# Antibody substitutions against ribosomal protein uL29

The target is large ribosomal subunit protein uL29 from Pseudomonadota.

Target sequence: MKTTDYVKALRGKNAQELNAELEALRKEQFNLRMQKAIGQQNKGSLTRDARKKIARTKTVQRQQQVKAS

Starting Fv, with heavy chain (HC) and light chain (LC) each numbered sequentially: VH: QVQLVQSGAEVKKPGASVKVSCKASGYTFTDYDMHWVRQAPGQGLEWMGRILRTGYVTKYAPRLQDRVTMTRDTSTSTVYMELSSLRSEDTAVYYCARVNVYSGGSMDVWGQGTTVTVSS VL: DVVMTQSPLSLPVTLGQPASISCKSSQSLLDSNNNTYLNWFQQRPGQSPRRLIYKASNRASGVPDRFSGSGSGTDFTLKISRVEAEDVGVYYCMQALQLPNTFGQGTRLEIK

Modelled complex:
């Protein structure tokens, strides 16, 4: 999914859905770290992508929280 | 063409388990969440749970959470729902449904349903 | 849990006449993102549910324009302007604001 499409999807999510996305991304990061620790190869781009998605998700969360307050 | 194709009908005895498959085609499997909904004979729709697009996060209906497990296999584009310790009240048609987050969390594509009959 | 209440539960209608189905939620379905998380589904006899309306008032692709949804907050309505024979089935509202997602009891539409 391209970055602009991903951000549009995030902005369409409610608070519960954004929390679920963040939980999923944190678990993805954990899984990628476990694969590396046991010697399985993974693409470095996957780790960077997960980090960027977390940052974007937190940004959208903040924007919705400010609007709600 | 977007499709969700489920495994065939099952007849089970009380206390057994059932595992229903839901194979997706015609779209990017990892872009959508999958929900499961069941319908007892002559009854309405009951939400059972959801597995997120990445497969790492699930949420189950509280009434079922001790007995239901949902998994997904990206290599086969398939989602599974397993219900254990079956009871007669679990007799139902079980549906998988794809969720489009752009449309307010609606279930835009449904599988054909899998009939599970629990009888002694 | 959000309780969804439909009325009527049984709706006999003459062909070509309008039909209206009410759905009420136990709490507002409007989120701070300004979306209303109310959906309508049709289940024809022997078939899987089919999406009709999403976000309270948006018609899904392939749904005839005789179907329309309206309402806000906690009170919602599905209207069929002219009932056709193919409209026979059970209609469900569903909230998707929070988990567990919850459905109304269903409204059985019949031709009388």
């Amino acid at each position: 999914m391209k970055t602009t499409d991903y951000v549009k999807a995030l902005r369409g999510k409610n608070a519960q859905e954004l929390n679920a996305e963040l939980e999923a991304l944190r678990k993805e990061q954990f899984n990628l770290r476990m694969q590396k620790a046991i010697g399985q190869q993974n693409k470095g781009s996957l780790t960077r992508d997960a980090r960027k998605k977390i940052a974007r998700t937190k940004t959208v969360q903040r924007q919705q929280q400010v609007k709600a307050s | 063409q977007v499709q969700l194709v489920q495994s065939g009908a099952e007849v089970k005895k009380p206390g057994a388990s059932v595992k229903v498959s839901c194979k997706a085609s015609g779209y990017t499997f990892t872009d959508y969440d999958m929900h499961w909904v069941r319908q007892a004979p002559g009854q309405g729709l009951e939400w059972m749970g959801r597995i997120l697009r990445t497969g790492y996060v699930t949420k189950y209906a509280p009434r079922l959470q001790d007995r239901v497990t949902m998994t997904r296999d990206t290599s086969t584009s398939t989602v599974y729902m397993e219900l254990s310790s079956l009871r007669s009240e679990d007799t139902a048609v079980y549906y998988c449904a794809r969720v489009n987050v752009y449309s307010g969390g609606s279930m835009d594509v449904w599988g054909q349903g899998t009939t599970v009959t629990v009888s002694s | 849990d959000v309780v969804m209440t439909q009325s009527p539960l049984s709706l006999p209608v003459t062909l070509g006449q309008p039909a209206s189905i009410s759905c009420k939620s136990s709490q507002s379905l409007l989120d701070s993102n300004n979306n209303t998380y109310l959906n309508w589904f049709q289940q024809r006899p022997g078939q899987s549910p089919r999406r009709l309306i999403y976000k309270a008032s948006n018609r899904a692709s392939g749904v005839p324009d005789r179907f329309s949804g309206s309402g806000s907050g906690t009170d919602f309505t599905l209207k069929i302007s002219r009932v056709e024979a193919e409209d026979v089935g059970v209609y469900y509202c569903m909230q998707a604001l929070q988990l567990p997602n919850t459905f109304g009891q269903g409204t059985r539409l019949e031709i009388k």

Every structure and binding effect here is a computed prediction, not a measurement.

## The HC loops and neighboring LC contacts

The first candidate changes HC aspartate 31 to serine and HC tyrosine 56 to glutamine. The aspartate rests against target Met1, while the tyrosine lies across target Lys27, Glu28 and Asn31 and hydrogen-bonds to Asn31. The modelled interface is plausibly less stable than the starting one. No reliable pose emerges, so the loss of ring packing is only a possible cause.

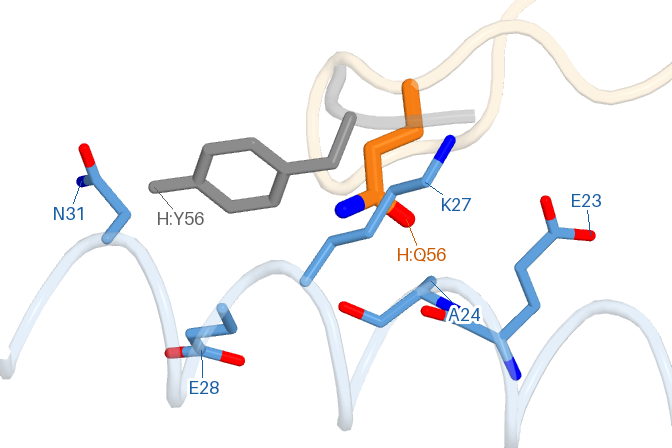
HC tyrosine 56 to glutamine, overlaid on the earlier pose near target Lys27, Glu28 and Asn31, with the old side chain gray, the new one orange and target residues blue. Each close-up shows one of several predicted models, with close polar atoms joined by dashes; the text counts only contacts that most of the models share.

Next come HC threonine 54 to valine and LC tyrosine 37 to histidine. The threonine grazes target Ala24 and Glu28, and the tyrosine hydrogen-bonds to the backbone of target Gly12 and leans on Asn14. Under this pair, predicted affinity goes down sharply. The pose is uncertain, though histidine may be too short to reach that backbone.

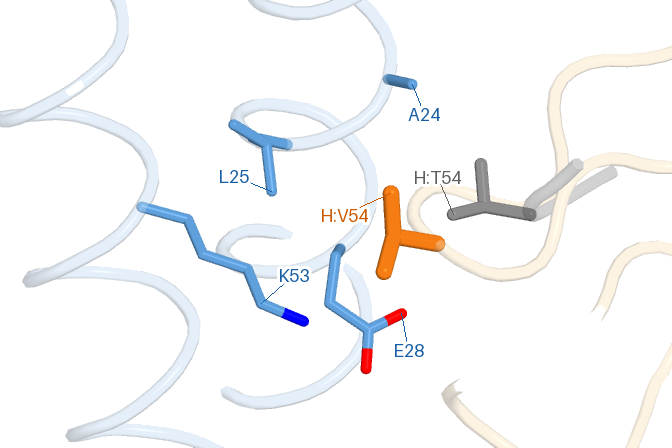
HC threonine 54 to valine, beside target Ala24, Leu25 and Glu28.

HC arginine 53 to proline is paired with HC valine 57 to threonine. The arginine forms a salt bridge with target Glu21, and the valine sits against target Glu23 and Ala24. Scored against the target, this candidate shows a large predicted loss in affinity. There is no dependable structure to explain it, but proline cannot form a salt bridge and might distort the loop.

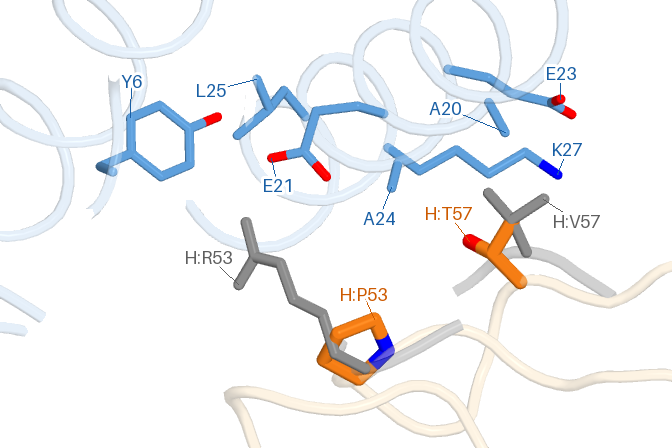
HC arginine 53 to proline and valine 57 to threonine, overlaid on the earlier pose near target Glu21, Glu23 and Ala24.

Now take HC tyrosine 102 to phenylalanine with LC alanine 96 to glycine. The tyrosine hydrogen-bonds to the backbone of target Asp5 and contacts Lys8 and Ala9, while the alanine just reaches target Asn14. Here's what the pair does: it keeps predicted affinity about the same. Phenylalanine retains the packing without the hydrogen bond. New bonds, from the LC Gly96 backbone to target Asn14 and from LC Asp31 to the target Ala15 backbone, may compensate. Neither substitution is kept.

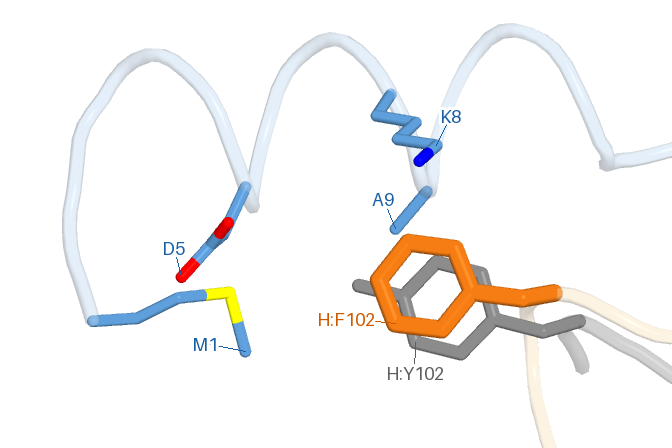
HC tyrosine 102 to phenylalanine, beside target Asp5, Lys8 and Ala9.

Another candidate combines HC threonine 54 to phenylalanine with HC tyrosine 102 to arginine. The old residues sit by target Ala24 and Glu28, and by target Asp5, Lys8 and Ala9, respectively. This binder is a weaker predicted hit than the best design so far. With the pose unresolved, neither bulk nor charge can be singled out.

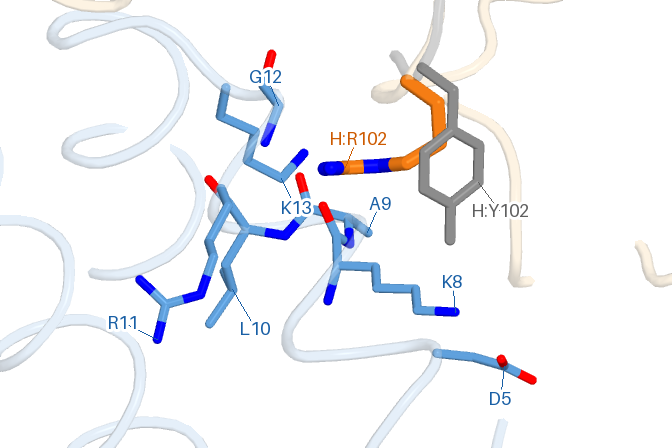
HC tyrosine 102 to arginine, overlaid on the earlier pose near target Asp5, Lys8 and Ala9.

HC valine 57 to tryptophan and HC tyrosine 102 to histidine alter the contact with target Glu23 and Ala24, along with the same target patch around Asp5. The model estimates that they greatly diminish binding. It gives no trustworthy pose, but tryptophan could be too bulky so close to a helix. The starting design remains the best so far.

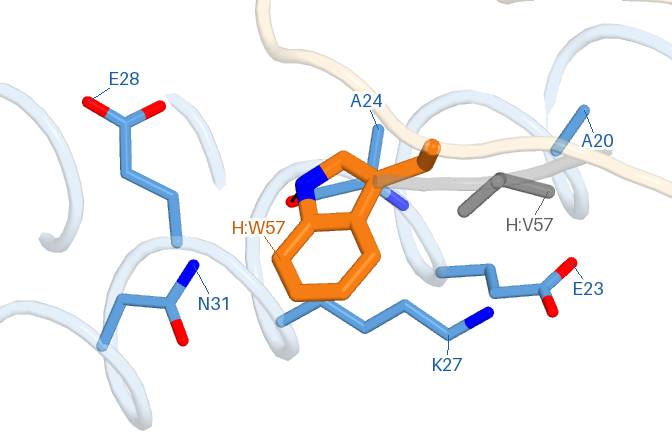
HC valine 57 to tryptophan, beside target Glu23, Ala24 and Lys27.

## The LC loops around target Asn14

The next candidate carries LC aspartate 31 to tryptophan and LC alanine 96 to methionine. Both old residues touch target Asn14, the alanine only lightly. The modelled interface is plausibly more stable, and both substitutions carry forward.

LC Trp31 covers target Asn14, Ala15 and Gln64 and hydrogen-bonds to Gln64, while the LC Met96 backbone bonds to target Asn14 and Gln16. HC Val101 gains a backbone bond to target Lys13, although HC Tyr56 loses its contact with target Lys27 and its bond to Asn31. An indole offers both a broad face and a hydrogen-bond donor, which may suit bridging two target helices, but this pair does not separate its contribution from methionine's.

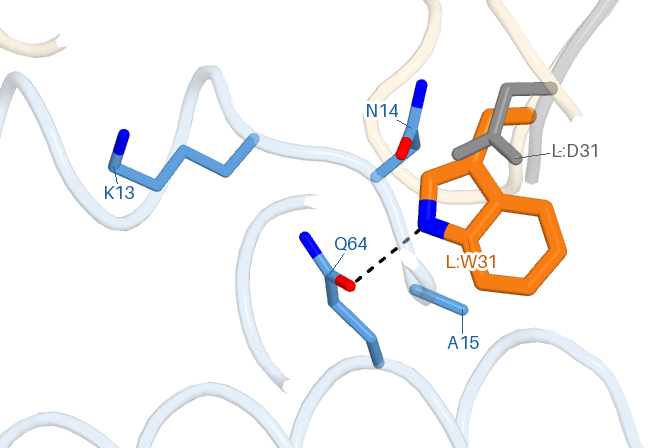
LC aspartate 31 to tryptophan, beside target Asn14, Ala15 and Gln64.

On that background come LC asparagine 35 to aspartate and LC tyrosine 37 to tryptophan. Both old residues hydrogen-bond to the backbone of target Gly12, and the tyrosine also bonds to and rests on Asn14. Under these substitutions, predicted affinity goes down. LC Trp37 contacts target Lys13, Asn14 and Glu17, but both bonds to Gly12 disappear. That exposed backbone probably needs well-placed donors, which a charged aspartate side chain cannot supply.

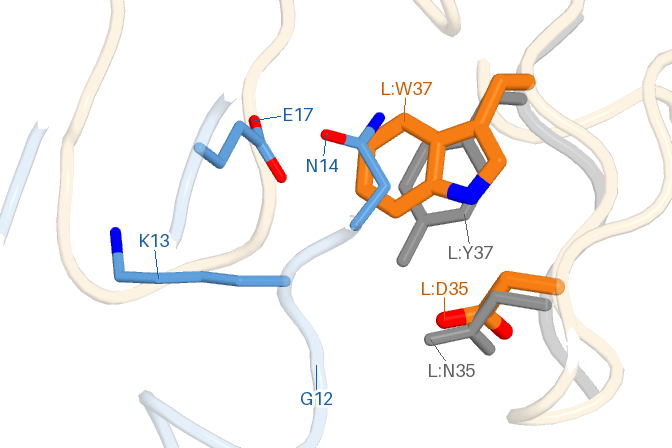
LC asparagine 35 to aspartate and tyrosine 37 to tryptophan, beside target Gly12, Lys13, Asn14 and Glu17.

## Target Lys13 and the adjoining helix

HC arginine 50 to tyrosine comes with HC valine 101 to methionine. The arginine skims target Ala20, and the valine's backbone bonds to target Lys13. Scored against the target, the candidate shows a large predicted gain in affinity and becomes the best design so far.

HC Tyr50 only brushes target Gln16 and Ala20. HC Met101 keeps the backbone bond and reaches target Met1, and HC Tyr56 settles against target Ala24 and Lys27. Fuller packing or the removal of a positive charge might help, but these modest contact changes do not fully explain so large an effect.

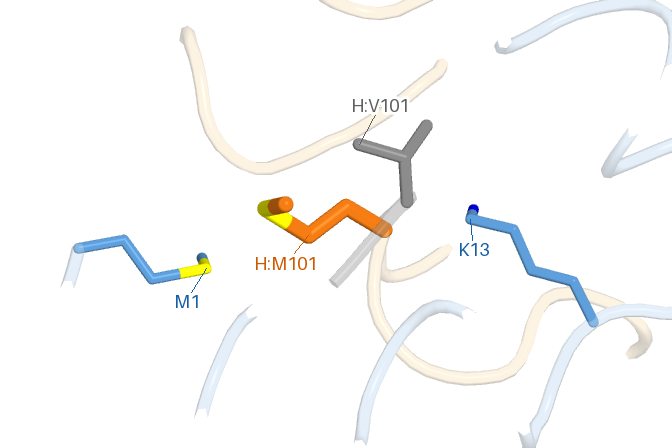
HC valine 101 to methionine, beside target Met1 and Lys13.

HC arginine 53 to proline now accompanies LC tyrosine 37 to aspartate. The arginine pairs with target Glu21, close to the like charge of target Lys13, and the tyrosine bonds to the backbone of target Gly12 and Asn14. Here's what this does to the binder: it lowers predicted affinity steeply. Proline makes no lasting contact, LC Asp37 bonds only to target Asn14, and LC Trp31 and Ser32 lose their bonds to target Gln64. Losing polar anchors on both chains is the likely cost.

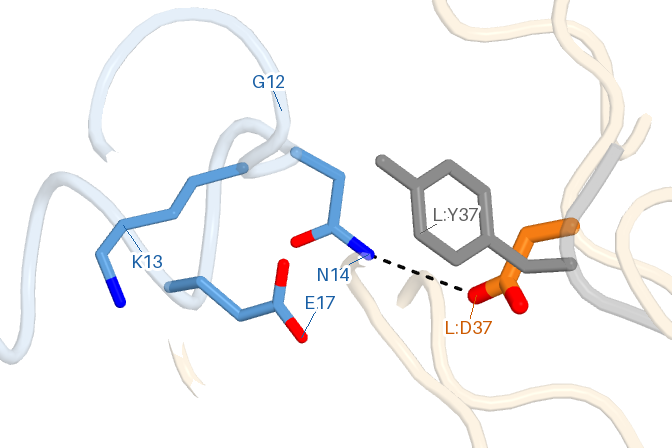
LC tyrosine 37 to aspartate, beside target Gly12, Lys13 and Asn14.

Consider HC tyrosine 56 to glycine with LC leucine 99 to valine. Here the tyrosine spans target Ala24, Lys27 and Glu28 and bonds to Lys27 and Asn31, while the leucine meets target Gln16. The result is a much weaker predicted hit than the best design so far. Glycine hardly reaches target Lys27, and the salt bridge from HC Lys59 to target Glu23 is lost. New backbone bonds from LC Val99 and Leu97 apparently cannot make up the difference.

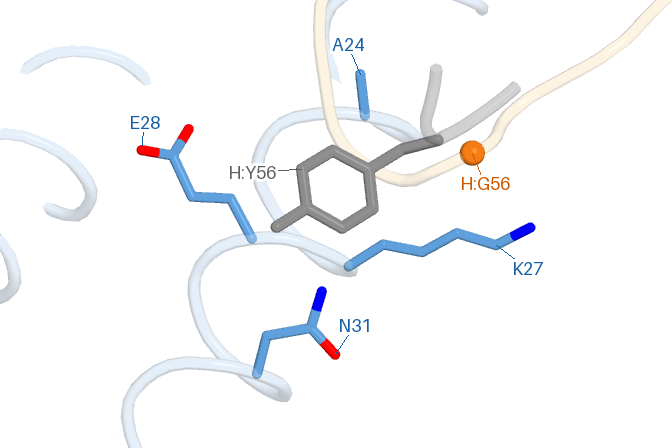
HC tyrosine 56 to glycine, beside target Ala24, Lys27, Glu28 and Asn31.

## HC positions 101 and 56

HC methionine 101 to phenylalanine is tested alone. The methionine touches target Met1 and bonds through its backbone to target Lys13. The model estimates that the substitution boosts binding, so it carries forward. HC Phe101 keeps that bond and nestles among target Tyr6, Ala9, Lys13 and Glu21. Its rigid ring probably fills the space between two helices, where even lysine and glutamate offer nonpolar stems to lie against.

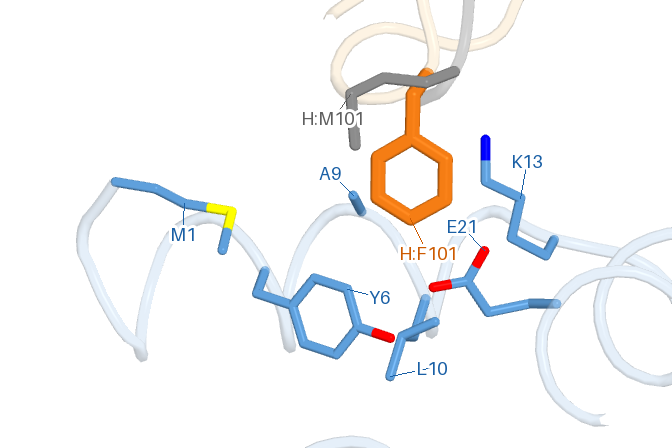
HC methionine 101 to phenylalanine, among target Tyr6, Ala9, Lys13 and Glu21.

HC tyrosine 56 to glycine is then combined with LC glutamine 98 to histidine. The tyrosine covers target Ala24, Lys27, Glu28 and Asn31, whereas the glutamine has no persistent target contact. The modelled interface is plausibly less stable. Histidine also stays clear of the target and glycine only grazes target Lys27, making the missing tyrosine the likelier cause.

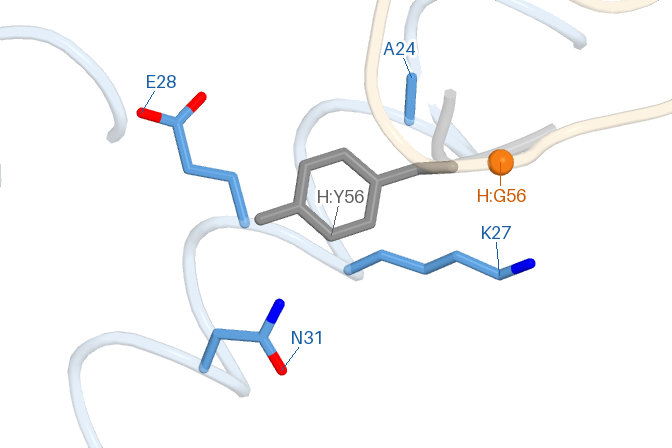
HC tyrosine 56 to glycine, facing target Ala24, Lys27, Glu28 and Asn31.

Another pairing is HC tyrosine 56 to glycine with HC phenylalanine 101 to tyrosine. One old ring lies along the target helix from Ala24 to Asn31, and the other sits among target Tyr6, Ala9, Lys13 and Glu21. Predicted affinity goes down a long way. Glycine loses steady contact altogether, and HC Tyr101 retains only the packing against target Ala9 and Lys13, without the backbone bond. The added hydroxyl may fit poorly, compounding the loss at HC position 56.

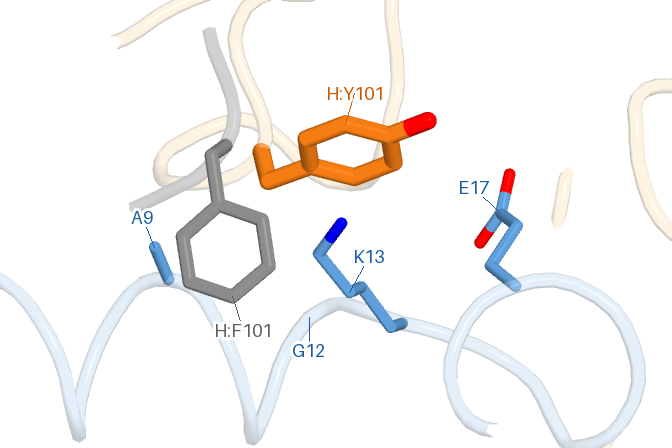
HC phenylalanine 101 to tyrosine, with the earlier binder overlaid on the new pose near target Ala9, Gly12, Lys13 and Glu17.

The same two rings, with the same contacts, are replaced in HC tyrosine 56 to histidine and HC phenylalanine 101 to valine. Scored against the target, this gives a large predicted loss in affinity. Histidine just reaches target Lys27, and valine only skims target Ala9 and Lys13. Both seem too small to cover their patches.

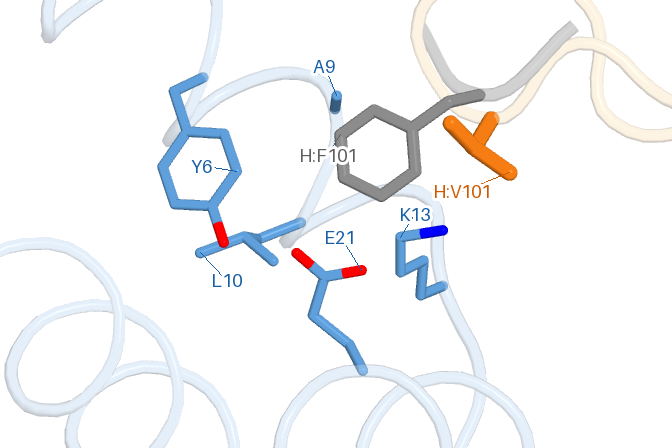
HC phenylalanine 101 to valine, among target Tyr6, Ala9, Lys13 and Glu21.

HC phenylalanine 101 to leucine changes only the residue between target Tyr6, Ala9, Lys13 and Glu21. Here's what leucine does: it lowers predicted affinity. It makes only glancing contact with target Met1, Ala9 and Lys13, and the backbone bond is gone. Together with the methionine comparison, this suggests that the site rewards the ring's size and flat shape beyond simple hydrophobicity.

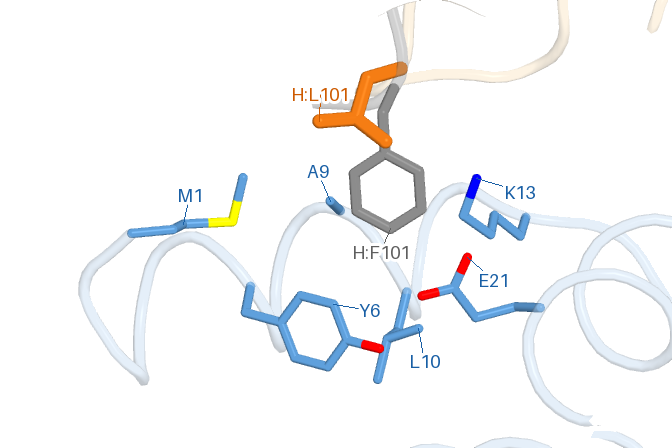
HC phenylalanine 101 to leucine, among target Met1, Tyr6, Ala9, Lys13 and Glu21.

## The edges of the interface

Next are HC tyrosine 56 to glutamine and HC tyrosine 102 to arginine. The first tyrosine runs from target Ala24 to Asn31, and the second now rests on target Met1 and Asp5. This binder is a far weaker predicted hit than the best design so far. Glutamine holds target Ala24 and Lys27 but gives up Glu28 and Asn31, while arginine lies against target Asp5, Lys8 and Ala9. Reduced helix coverage and a positive charge near target Lys8 could both contribute.

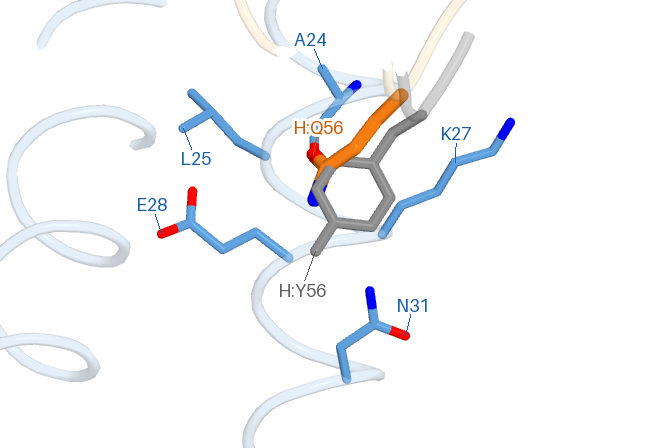
HC tyrosine 56 to glutamine, beside target Ala24, Lys27, Glu28 and Asn31.

HC valine 57 to alanine is paired with LC tryptophan 31 to aspartate. The valine contacts target Glu23 and Ala24, and the tryptophan spans target Asn14, Ala15 and Gln64. The model estimates that the pair strongly diminishes binding. Alanine keeps both of valine's partners, but aspartate only brushes target Lys13 and Asn14. The bonds from LC positions 31 and 32 to target Gln64 vanish, as does the one from HC Tyr56 to target Asn31. Losing the indole looks like the main cause, although alanine may contribute.

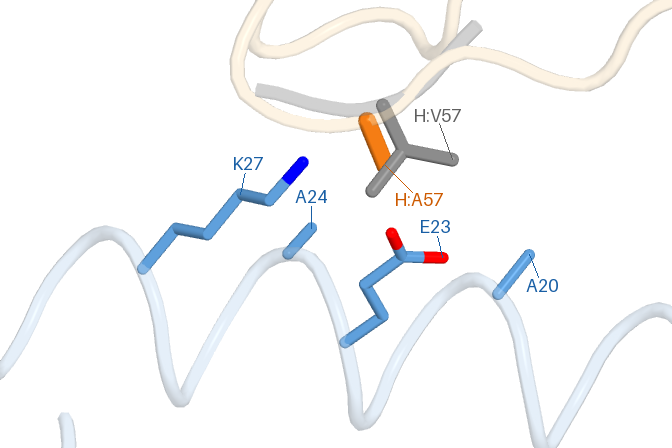
HC valine 57 to alanine, beside target Ala20, Glu23, Ala24 and Lys27.

## The whole interface

The best design overall carries HC arginine 50 to tyrosine, HC valine 101 to phenylalanine, LC aspartate 31 to tryptophan and LC alanine 96 to methionine. It has a confidently modelled interface and is predicted to bind far better than the start.

Final sequence: VH: QVQLVQSGAEVKKPGASVKVSCKASGYTFTDYDMHWVRQAPGQGLEWMGYILRTGYVTKYAPRLQDRVTMTRDTSTSTVYMELSSLRSEDTAVYYCARVNFYSGGSMDVWGQGTTVTVSS VL: DVVMTQSPLSLPVTLGQPASISCKSSQSLLWSNNNTYLNWFQQRPGQSPRRLIYKASNRASGVPDRFSGSGSGTDFTLKISRVEAEDVGVYYCMQMLQLPNTFGQGTRLEIK

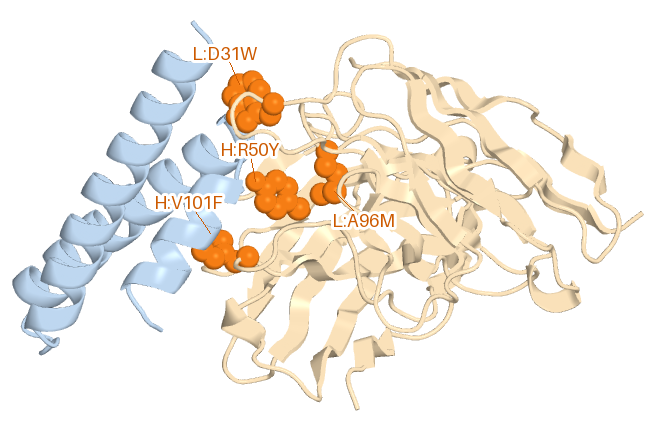
The final complex, with the target pale blue, the binder pale orange and the side chains that differ from the start as orange spheres.

The predictions favor aromatic side chains on three target patches. The clearest case, supported by single substitutions, is HC Phe101 among target Tyr6, Ala9, Lys13 and Glu21. Paired substitutions also point to HC Tyr56 along the target helix from Ala24 to Asn31, and to LC Trp31 between target Asn14 and Gln64.

Around those rings, they favor hydrogen-bond donors at LC Asn35 and Tyr37 for the target backbone at Gly12, a positive HC Arg53 opposite target Glu21, a compact HC Val57, and tyrosine or perhaps phenylalanine at HC position 102. HC Tyr50 and LC Met96 belong to favorable pairs, though their individual value is unknown.

The substitutions the predictions disfavor, mostly on evidence from pairs, are smaller residues at HC position 56, aliphatic residues or tyrosine in place of HC Phe101, proline at HC position 53, and aspartate at LC positions 31, 35 or 37.